The target is deoxyribose-phosphate aldolase: MMNRNKIAKMCDHTLLKAFAEEKQIEVLCREAVENKVASVCVNPCYVAKAAQLLKGSDVRVCTVIGFPLGANTSDTKAFETRDAISKGAEEVDMVINVGALKSGHMDLVYEDIKAVVDAAAGVLTKVIIETCYLTDEEKREVCLLAKKAGADFVKTSTGFGTGGATAHDVRLMKETVGDSMKVKASGGMRTYEDVLPVLEAGADRLGVSATLEILAGAEAHG

The starting design is a minibinder of 91 residues: DFIDEMLRAAGLPPDDARRARARLRRLGPGHPAVRQAAANFRLSRNPDFTPREREYYRRALRAVLRARIIRGEDEFAGIRSPDELIRILLR

This is the structural model for those sequences.
Amino acid sequence: MMNRNKIAKMCDHTLLKAFAEEKQIEVLCREAVENKVASVCVNPCYVAKAAQLLKGSDVRVCTVIGFPLGANTSDTKAFETRDAISKGAEEVDMVINVGALKSGHMDLVYEDIKAVVDAAAGVLTKVIIETCYLTDEEKREVCLLAKKAGADFVKTSTGFGTGGATAHDVRLMKETVGDSMKVKASGGMRTYEDVLPVLEAGADRLGVSATLEILAGAEAHG
Amino acid sequence: DFIDEMLRAAGLPPDDARRARARLRRLGPGHPAVRQAAANFRLSRNPDFTPREREYYRRALRAVLRARIIRGEDEFAGIRSPDELIRILLR
């Protein structure tokens, strides 16, 4: 599909384990700069450290909001967004309130997304819909709400749910939001062969931890 | 001028500042990303805000410039035709 360098520019190089250590963030940032990826994606407590380590590079700092459950109040998600930005976040990946969606409160789902988009003040926003918990109709509905709220991406998965990215979901999400919005595939992808189907389905970003293995596979085939 | 003050506040490296300036002029003041950057700059200078609030807007300004002004054009820089764009998206 694409050569190694193009795939690297689509990678959000990710470490979101609850037990992630500071020295692992240092390695993550070094790998990101060396491989010229799009971003590092780190837990909020590491945003300032990542921003310091990446100073002067093109690699951006991405963090997560209301992660992984999406169950925080909208005021808390908005505060978390402003806090992360003040500490150097350049992209924010929020999780929808899945419980509100399942309860039929789509206005609350929208207002929750909008609260984060407004708090981002133009910083790139991605909306994790957690596809593994949704029907196809629910996926379509929440992607349109994210678009209406002005988010930049819809994103498949937290990586902490019962399933990750699939070509079906990426294609459905991309078809729903059209060319004006981007799609991030995340969760469960470890090899070059794993990412090809979601790239073909229209993913614009990849949320991956196995970045070096994926890029090595891309180089062997490109 | 206003663009120079904004770029200085964002603290971009010299090469990035030059690219941002050129692209801000090309896009014009009505472009949504330019309006967002300008709003963030004005808010970052609001004397009624705390230093923390001003820093939040300054960092948001910097992020907008990097992601929507500088990068937003580079992804497809040099593309001359729809056929080229299709090749990029399919390859």

The site centres on a target helix bearing Arg82, Ile85 and Ser86 and a neighbouring loop, Ala121 to Val123, bordered by charged residues such as Asp58, Arg60, Glu90 and Asp152. The binder lays its fourth helix across this surface, with its third helix beside the loop. Every structure and binding effect here is a model's prediction, and none comes from an experiment. Each round makes one mutation in the incumbent, the best binder so far.

What happens with Arg62Tyr, in the binder's fourth helix? The mutation is predicted to be advantageous, and the variant becomes the incumbent. The arginine has no lasting contact with the target, whereas the tyrosine grazes target Glu90. The ring may cover a little more of the interface's edge, though so light a touch hardly explains the gain.

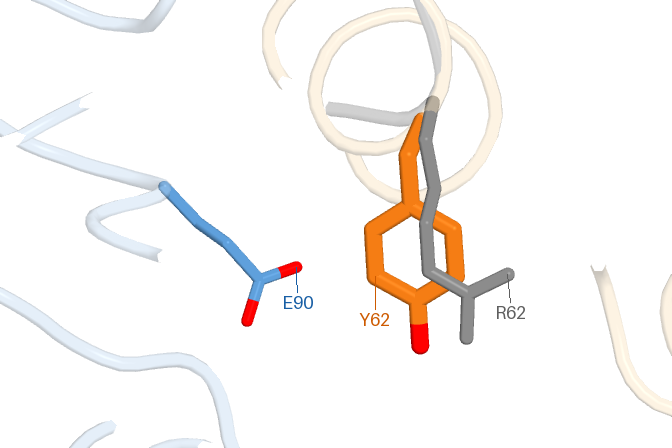
Arg62Tyr beside target Glu90, with the old side chain in gray, the new one in orange and target residues in blue. Throughout, dashed lines are the polar contacts of just the one model drawn; some don't hold up in repeat predictions, and the text doesn't count them.

How does Ala60His fare, in the same helix? It scores far below the incumbent. The alanine lightly touches target Ile85, Ala120, Ala121 and Val123, and with histidine the model cannot place the binder with confidence. The likely reading is that this nonpolar hollow has room for a methyl group but not for a polar ring.

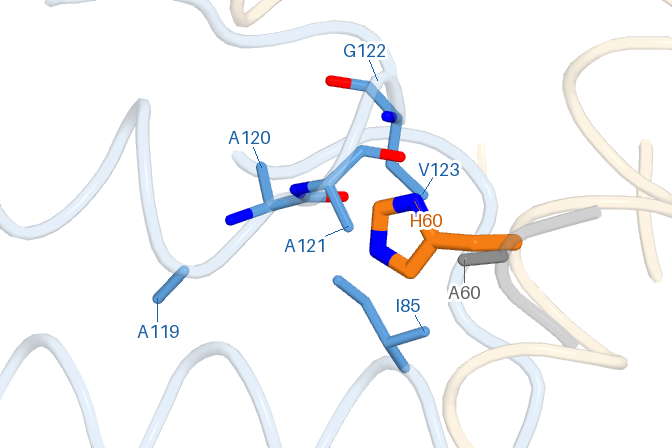
Ala60His laid onto the earlier design's pose, with target Ile85 and Ala119 to Val123.

And Ala67Leu, two turns along? It is predicted to be tolerated, ranking about level, so the alanine stays. Both side chains rest against Arg60 and Leu124 in the target's strands. There seems to be space for leucine here, but its extra carbons find no new partner.

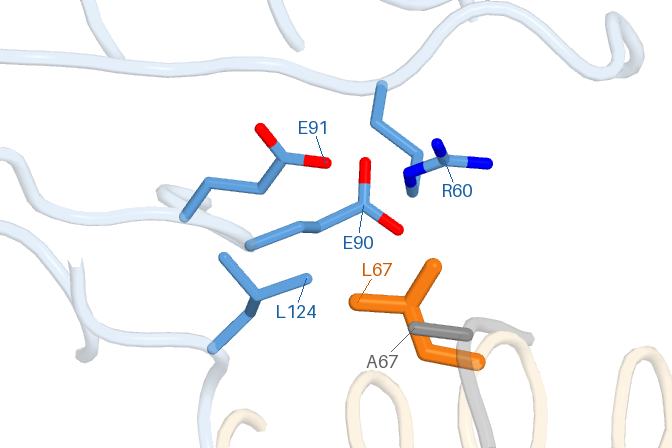
Ala67Leu with target Arg60, Glu90, Glu91 and Leu124.

What does Arg80Tyr do in the loop after the fourth helix? The calculation has no real preference, and the incumbent stands. Arginine forms a salt bridge with target Asp179, while tyrosine lies against target Lys6. The two contacts may be of similar worth, or neither may count for much.

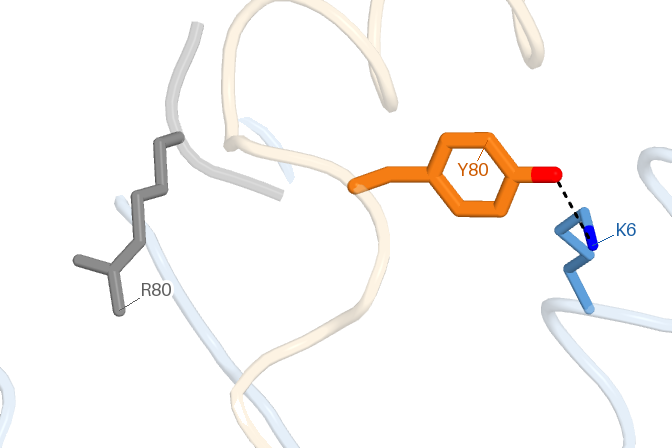
Arg80Tyr near target Lys6, with the old binder laid onto the new pose.

Where does Gln36Arg, in the third helix, leave the design? It ranks higher and is carried forward with Tyr62. The glutamine sits against target Ala121 and Gly122 and hydrogen-bonds to the backbone of Ala121. Arginine keeps the packing but gives up that bond. Its longer chain may lie well along the loop, but the contacts do not account for the improvement.

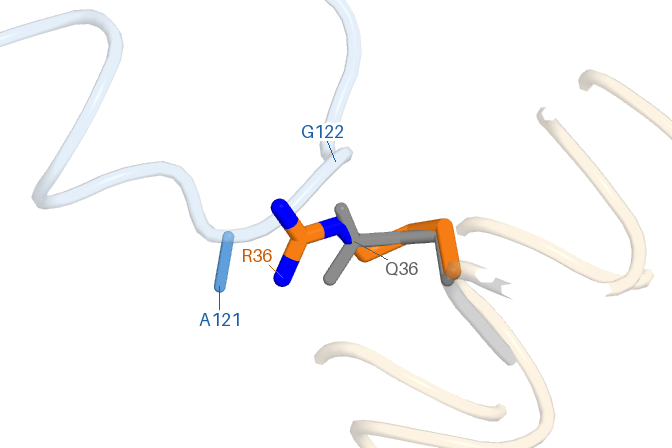
Gln36Arg with target Ala121 and Gly122.

What comes of Leu90Phe, near the end of the fifth helix? The variant scores about the same and is not kept. Leucine only brushes target Asn3, Tyr192 and Leu196, and phenylalanine makes no persistent contact. The pose shifts, bringing binder Leu85 against target Glu200 and parting binder Arg71 from the like charge of target Lys9, to no clear net effect.

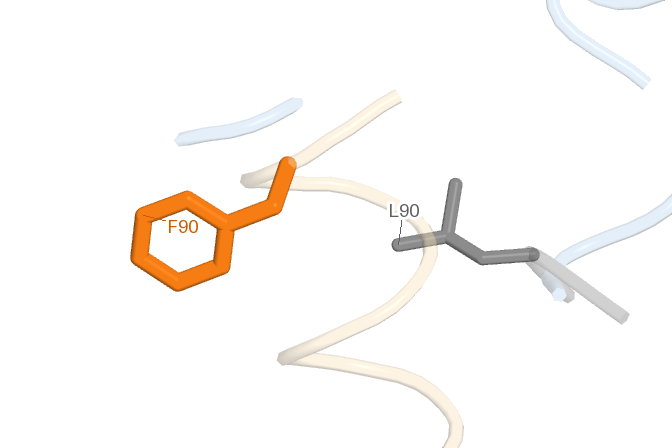
Leu90Phe, with the old binder laid onto the new pose and no target residue close enough to draw.

How about Leu90Gln at the same position? This too is predicted to be tolerated without gain, and leucine remains. Glutamine loses the same faint contacts, the pose shifts, and binder Arg71 again leaves target Lys9. Since an aromatic ring and a polar amide do equally well, this position probably contributes little.

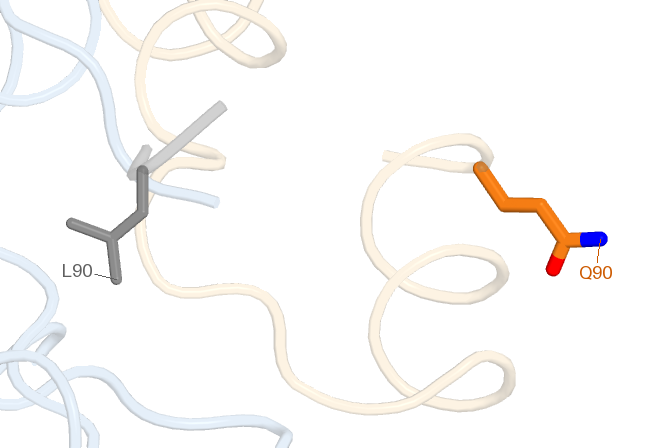
Leu90Gln, with the old binder laid onto the new pose and no target residue within drawing range.

What is the effect of Ala77Pro, in the loop before that helix? The ranking hardly moves, and the incumbent is unchanged. Neither residue holds a contact with the target. Proline restricts the backbone, but this loop apparently accepts the restriction without profiting from it.

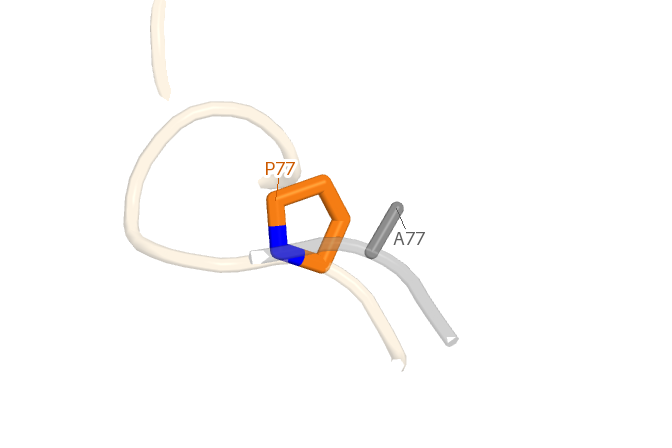
Ala77Pro, with no target residue near enough to be shown.

Now take Arg71Ser, at the end of the fourth helix: how does it rank? It comes out about even and is set aside. Arginine forms a salt bridge with target Asp58 but also sits near the positive charges of target Lys9 and Arg60. Serine only skims Arg60, while binder Glu73 gains a salt bridge with target Lys182. Attraction and repulsion are removed together, so the changes may roughly cancel.

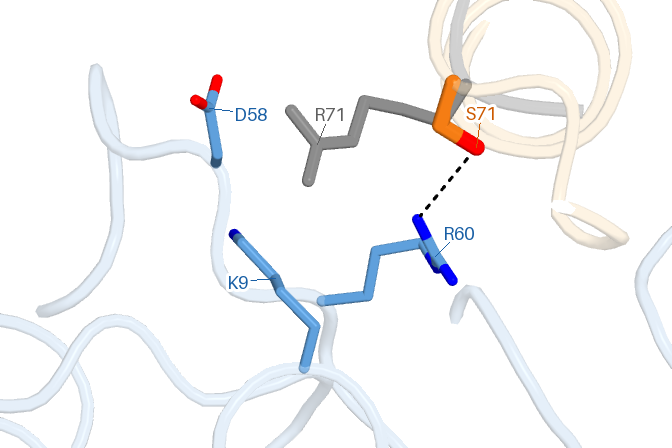
Arg71Ser with target Lys9, Asp58 and Arg60.

What does the calculation make of Phe76Val, back in the loop? It is neither favored nor disfavored, so phenylalanine stays. The ring lies against target Lys6, whereas valine meets target Lys182, and binder Arg71 moves away from target Lys9. As at position 80, the loop seems able to exchange partners at little cost.

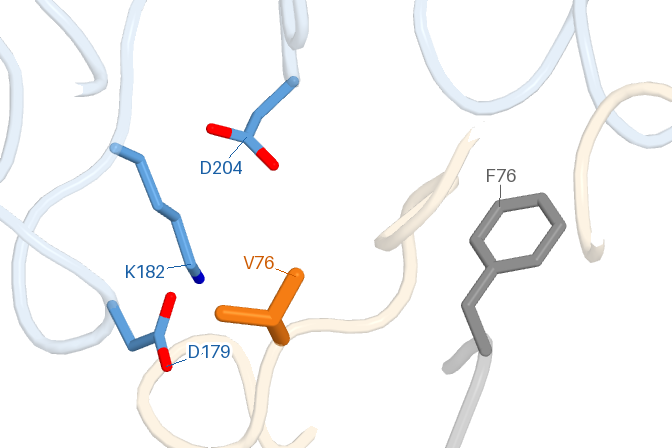
Phe76Val with target Asp179, Lys182 and Asp204, the old binder laid onto the new pose.

What about Arg68His, in the fourth helix? It is predicted to be severely damaging. Arginine both hydrogen-bonds to the backbone of target Gly122 and forms a salt bridge with target Asp152. Histidine keeps the hydrogen bond but loses the bridge, and a new contact between binder Ala63 and target Val123 does not make up for it. Shorter and mostly uncharged, histidine is probably a poor partner for the aspartate.

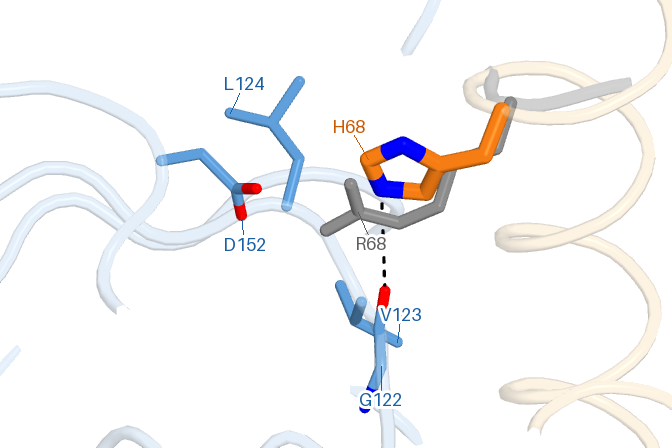
Arg68His with target Gly122, Val123, Leu124 and Asp152.

How does the design respond to Ala63Lys, in the middle of that helix? It ranks far lower. Alanine sits against target Glu90, so a lysine might seem to offer a salt bridge, yet the variant has no reliably predicted placement. The helix probably lies too close to the target here to admit a long side chain, whatever its charge.

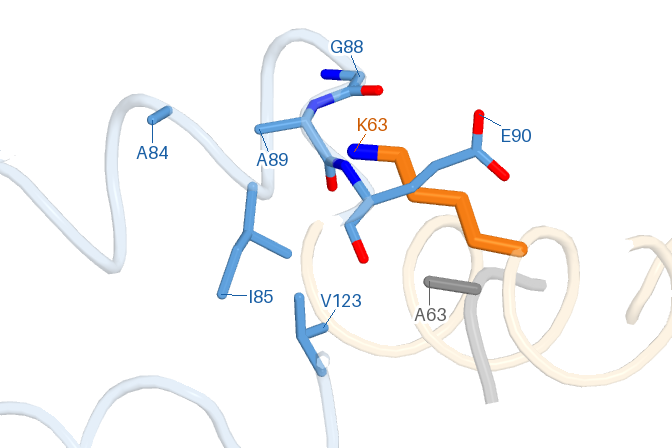
Ala63Lys laid onto the earlier design's pose, with target Ile85, Gly88, Ala89, Glu90 and Val123.

And Tyr57Val, earlier in the helix? The calculation strongly disfavors it. Tyrosine makes only glancing contact with target Ala121; valine has no stable contact, and the pose shifts. That small loss does not explain so large a drop. The ring may support the binder's own fold, and valine, branched close to the backbone, is generally less suited to a helix.

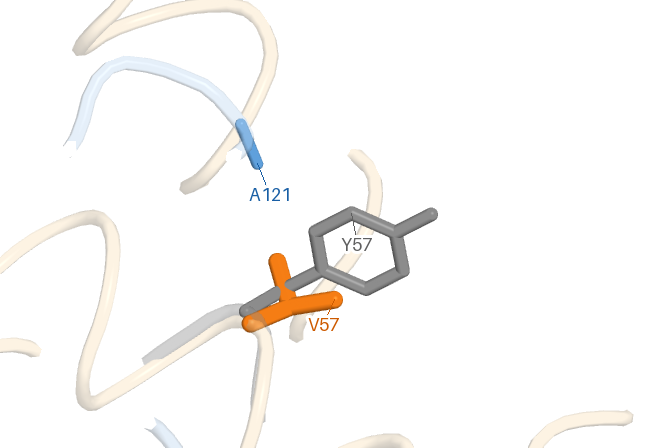
Tyr57Val beside target Ala121.

What follows from Pro13Ser, in a loop near the start of the binder? It scores level with the incumbent and is not adopted. Neither residue engages the target. Elsewhere, binder Arg19 gains a salt bridge with target Asp58, and binder Arg71 a hydrogen bond to that residue's backbone. Evidently, added contacts need not raise a design's rank.

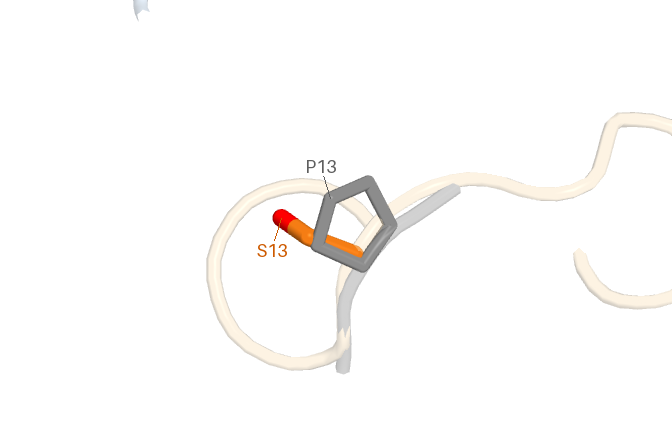
Pro13Ser, with no target residue close enough to appear.

Where does Tyr56His, in the fourth helix, come out? It scores below the incumbent. Both rings lie against target Arg82 and Ile85 and hydrogen-bond to the backbone of target Ala119, and the variant even brings binder Tyr57 more firmly against target Ala121. With the partners unchanged, the cause is uncertain, but the smaller, more polar ring may cover Ile85 less well.

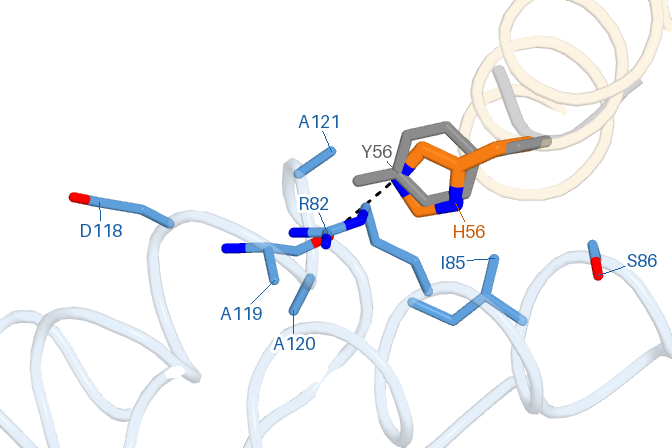
Tyr56His with target Arg82, Ile85, Ser86 and Asp118 to Ala121.

How does Leu89Gln, in the fifth helix, compare? It is predicted to be tolerated, with no advantage that would displace the incumbent. Leucine nestles against target Lys6 and Ile7, and its backbone hydrogen-bonds to target Asn3. Glutamine instead brushes target Tyr192, His221 and Gly222, while binder Ile88 picks up a contact with Asn3. This end of the binder appears free to rearrange.

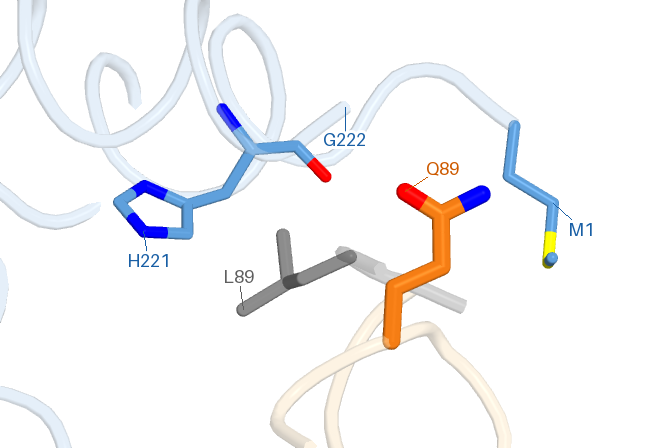
Leu89Gln with target Met1, His221 and Gly222, the old binder laid onto the new pose.

What happens when position 63 is changed by Ala63His? The variant scores far below the incumbent. Histidine keeps the contact with target Glu90 and adds target Val123, but the pose shifts. Binder Arg66 loses its hydrogen bond to the backbone of target Val59, and binder Ala67 comes off target Leu124.

Other changes look helpful: binder Glu84 pairs with target Lys6, binder Ile88 meets target Asn3, and binder Asp16 leaves the like charge of target Asp58. They do not offset the damage. Taken with the lysine result, this suggests that bulk at position 63 pushes the helix out of its seat.

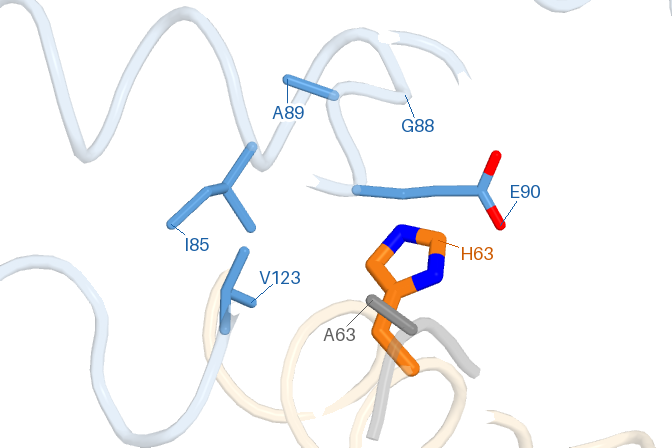
Ala63His with target Ile85, Gly88, Ala89, Glu90 and Val123.

What does Arg68Tyr bring? It ranks far lower, and arginine stays. Tyrosine just reaches target Asp152, with neither the salt bridge nor the hydrogen bond to target Gly122. Binder Arg66 gains packing against target Glu90, but binder Ala67 loses target Leu124, and binder Arg71 draws away from target Lys9. Histidine and tyrosine both forfeit the bridge, which points to that charge pair as the important feature.

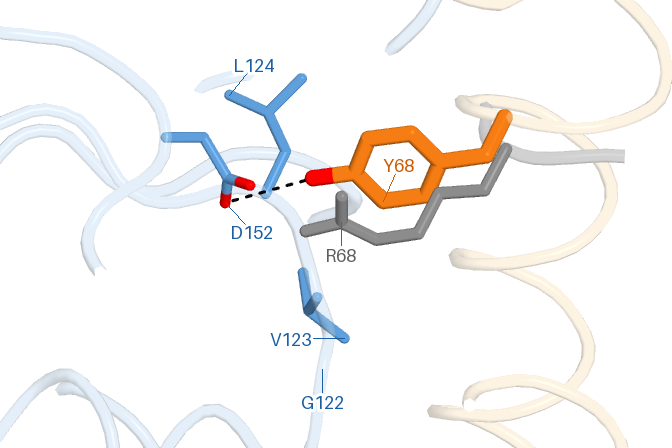
Arg68Tyr with target Gly122, Val123, Leu124 and Asp152.

The best design overall carries Arg62Tyr and Gln36Arg. It ranks above the starting design, and its interface is predicted with confidence: DFIDEMLRAAGLPPDDARRARARLRRLGPGHPAVRRAAANFRLSRNPDFTPREREYYRRALYAVLRARIIRGEDEFAGIRSPDELIRILLR

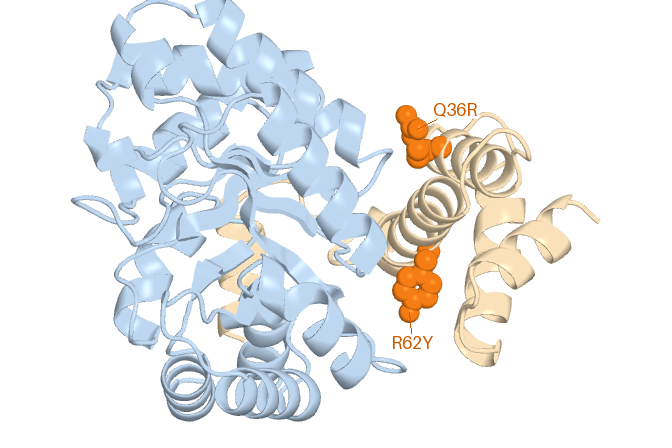
The whole final complex, with the target in pale blue, the binder in pale orange and the side chains that differ from the start as orange spheres.

So what does this target want from a binder? The predictions favor a closely seated fourth helix, with alanine at binder positions 60 and 63, facing target Ile85 and Glu90 respectively. They favor arginine at 68, long and charged enough to pair with target Asp152 while bonding to the Gly122 backbone. Tyrosine is preferred at 56, against target Arg82 and Ile85, and at 57, where its role is less clear. Tyrosine at 62 and arginine at 36 each improve the ranking, for reasons the contacts leave open. Binder Asn40, Arg59, Val64 and Arg66 also line the modelled interface, but their importance is untested.

The calculation is indifferent to the substitutions tried at binder positions 13, 67 and 71, and to those in the later loop and fifth helix, even when contacts come and go. What it disfavors is crowding at 60 or 63, trading either tyrosine at 56 or 57 for a smaller residue, and giving up the salt bridge from position 68 to target Asp152.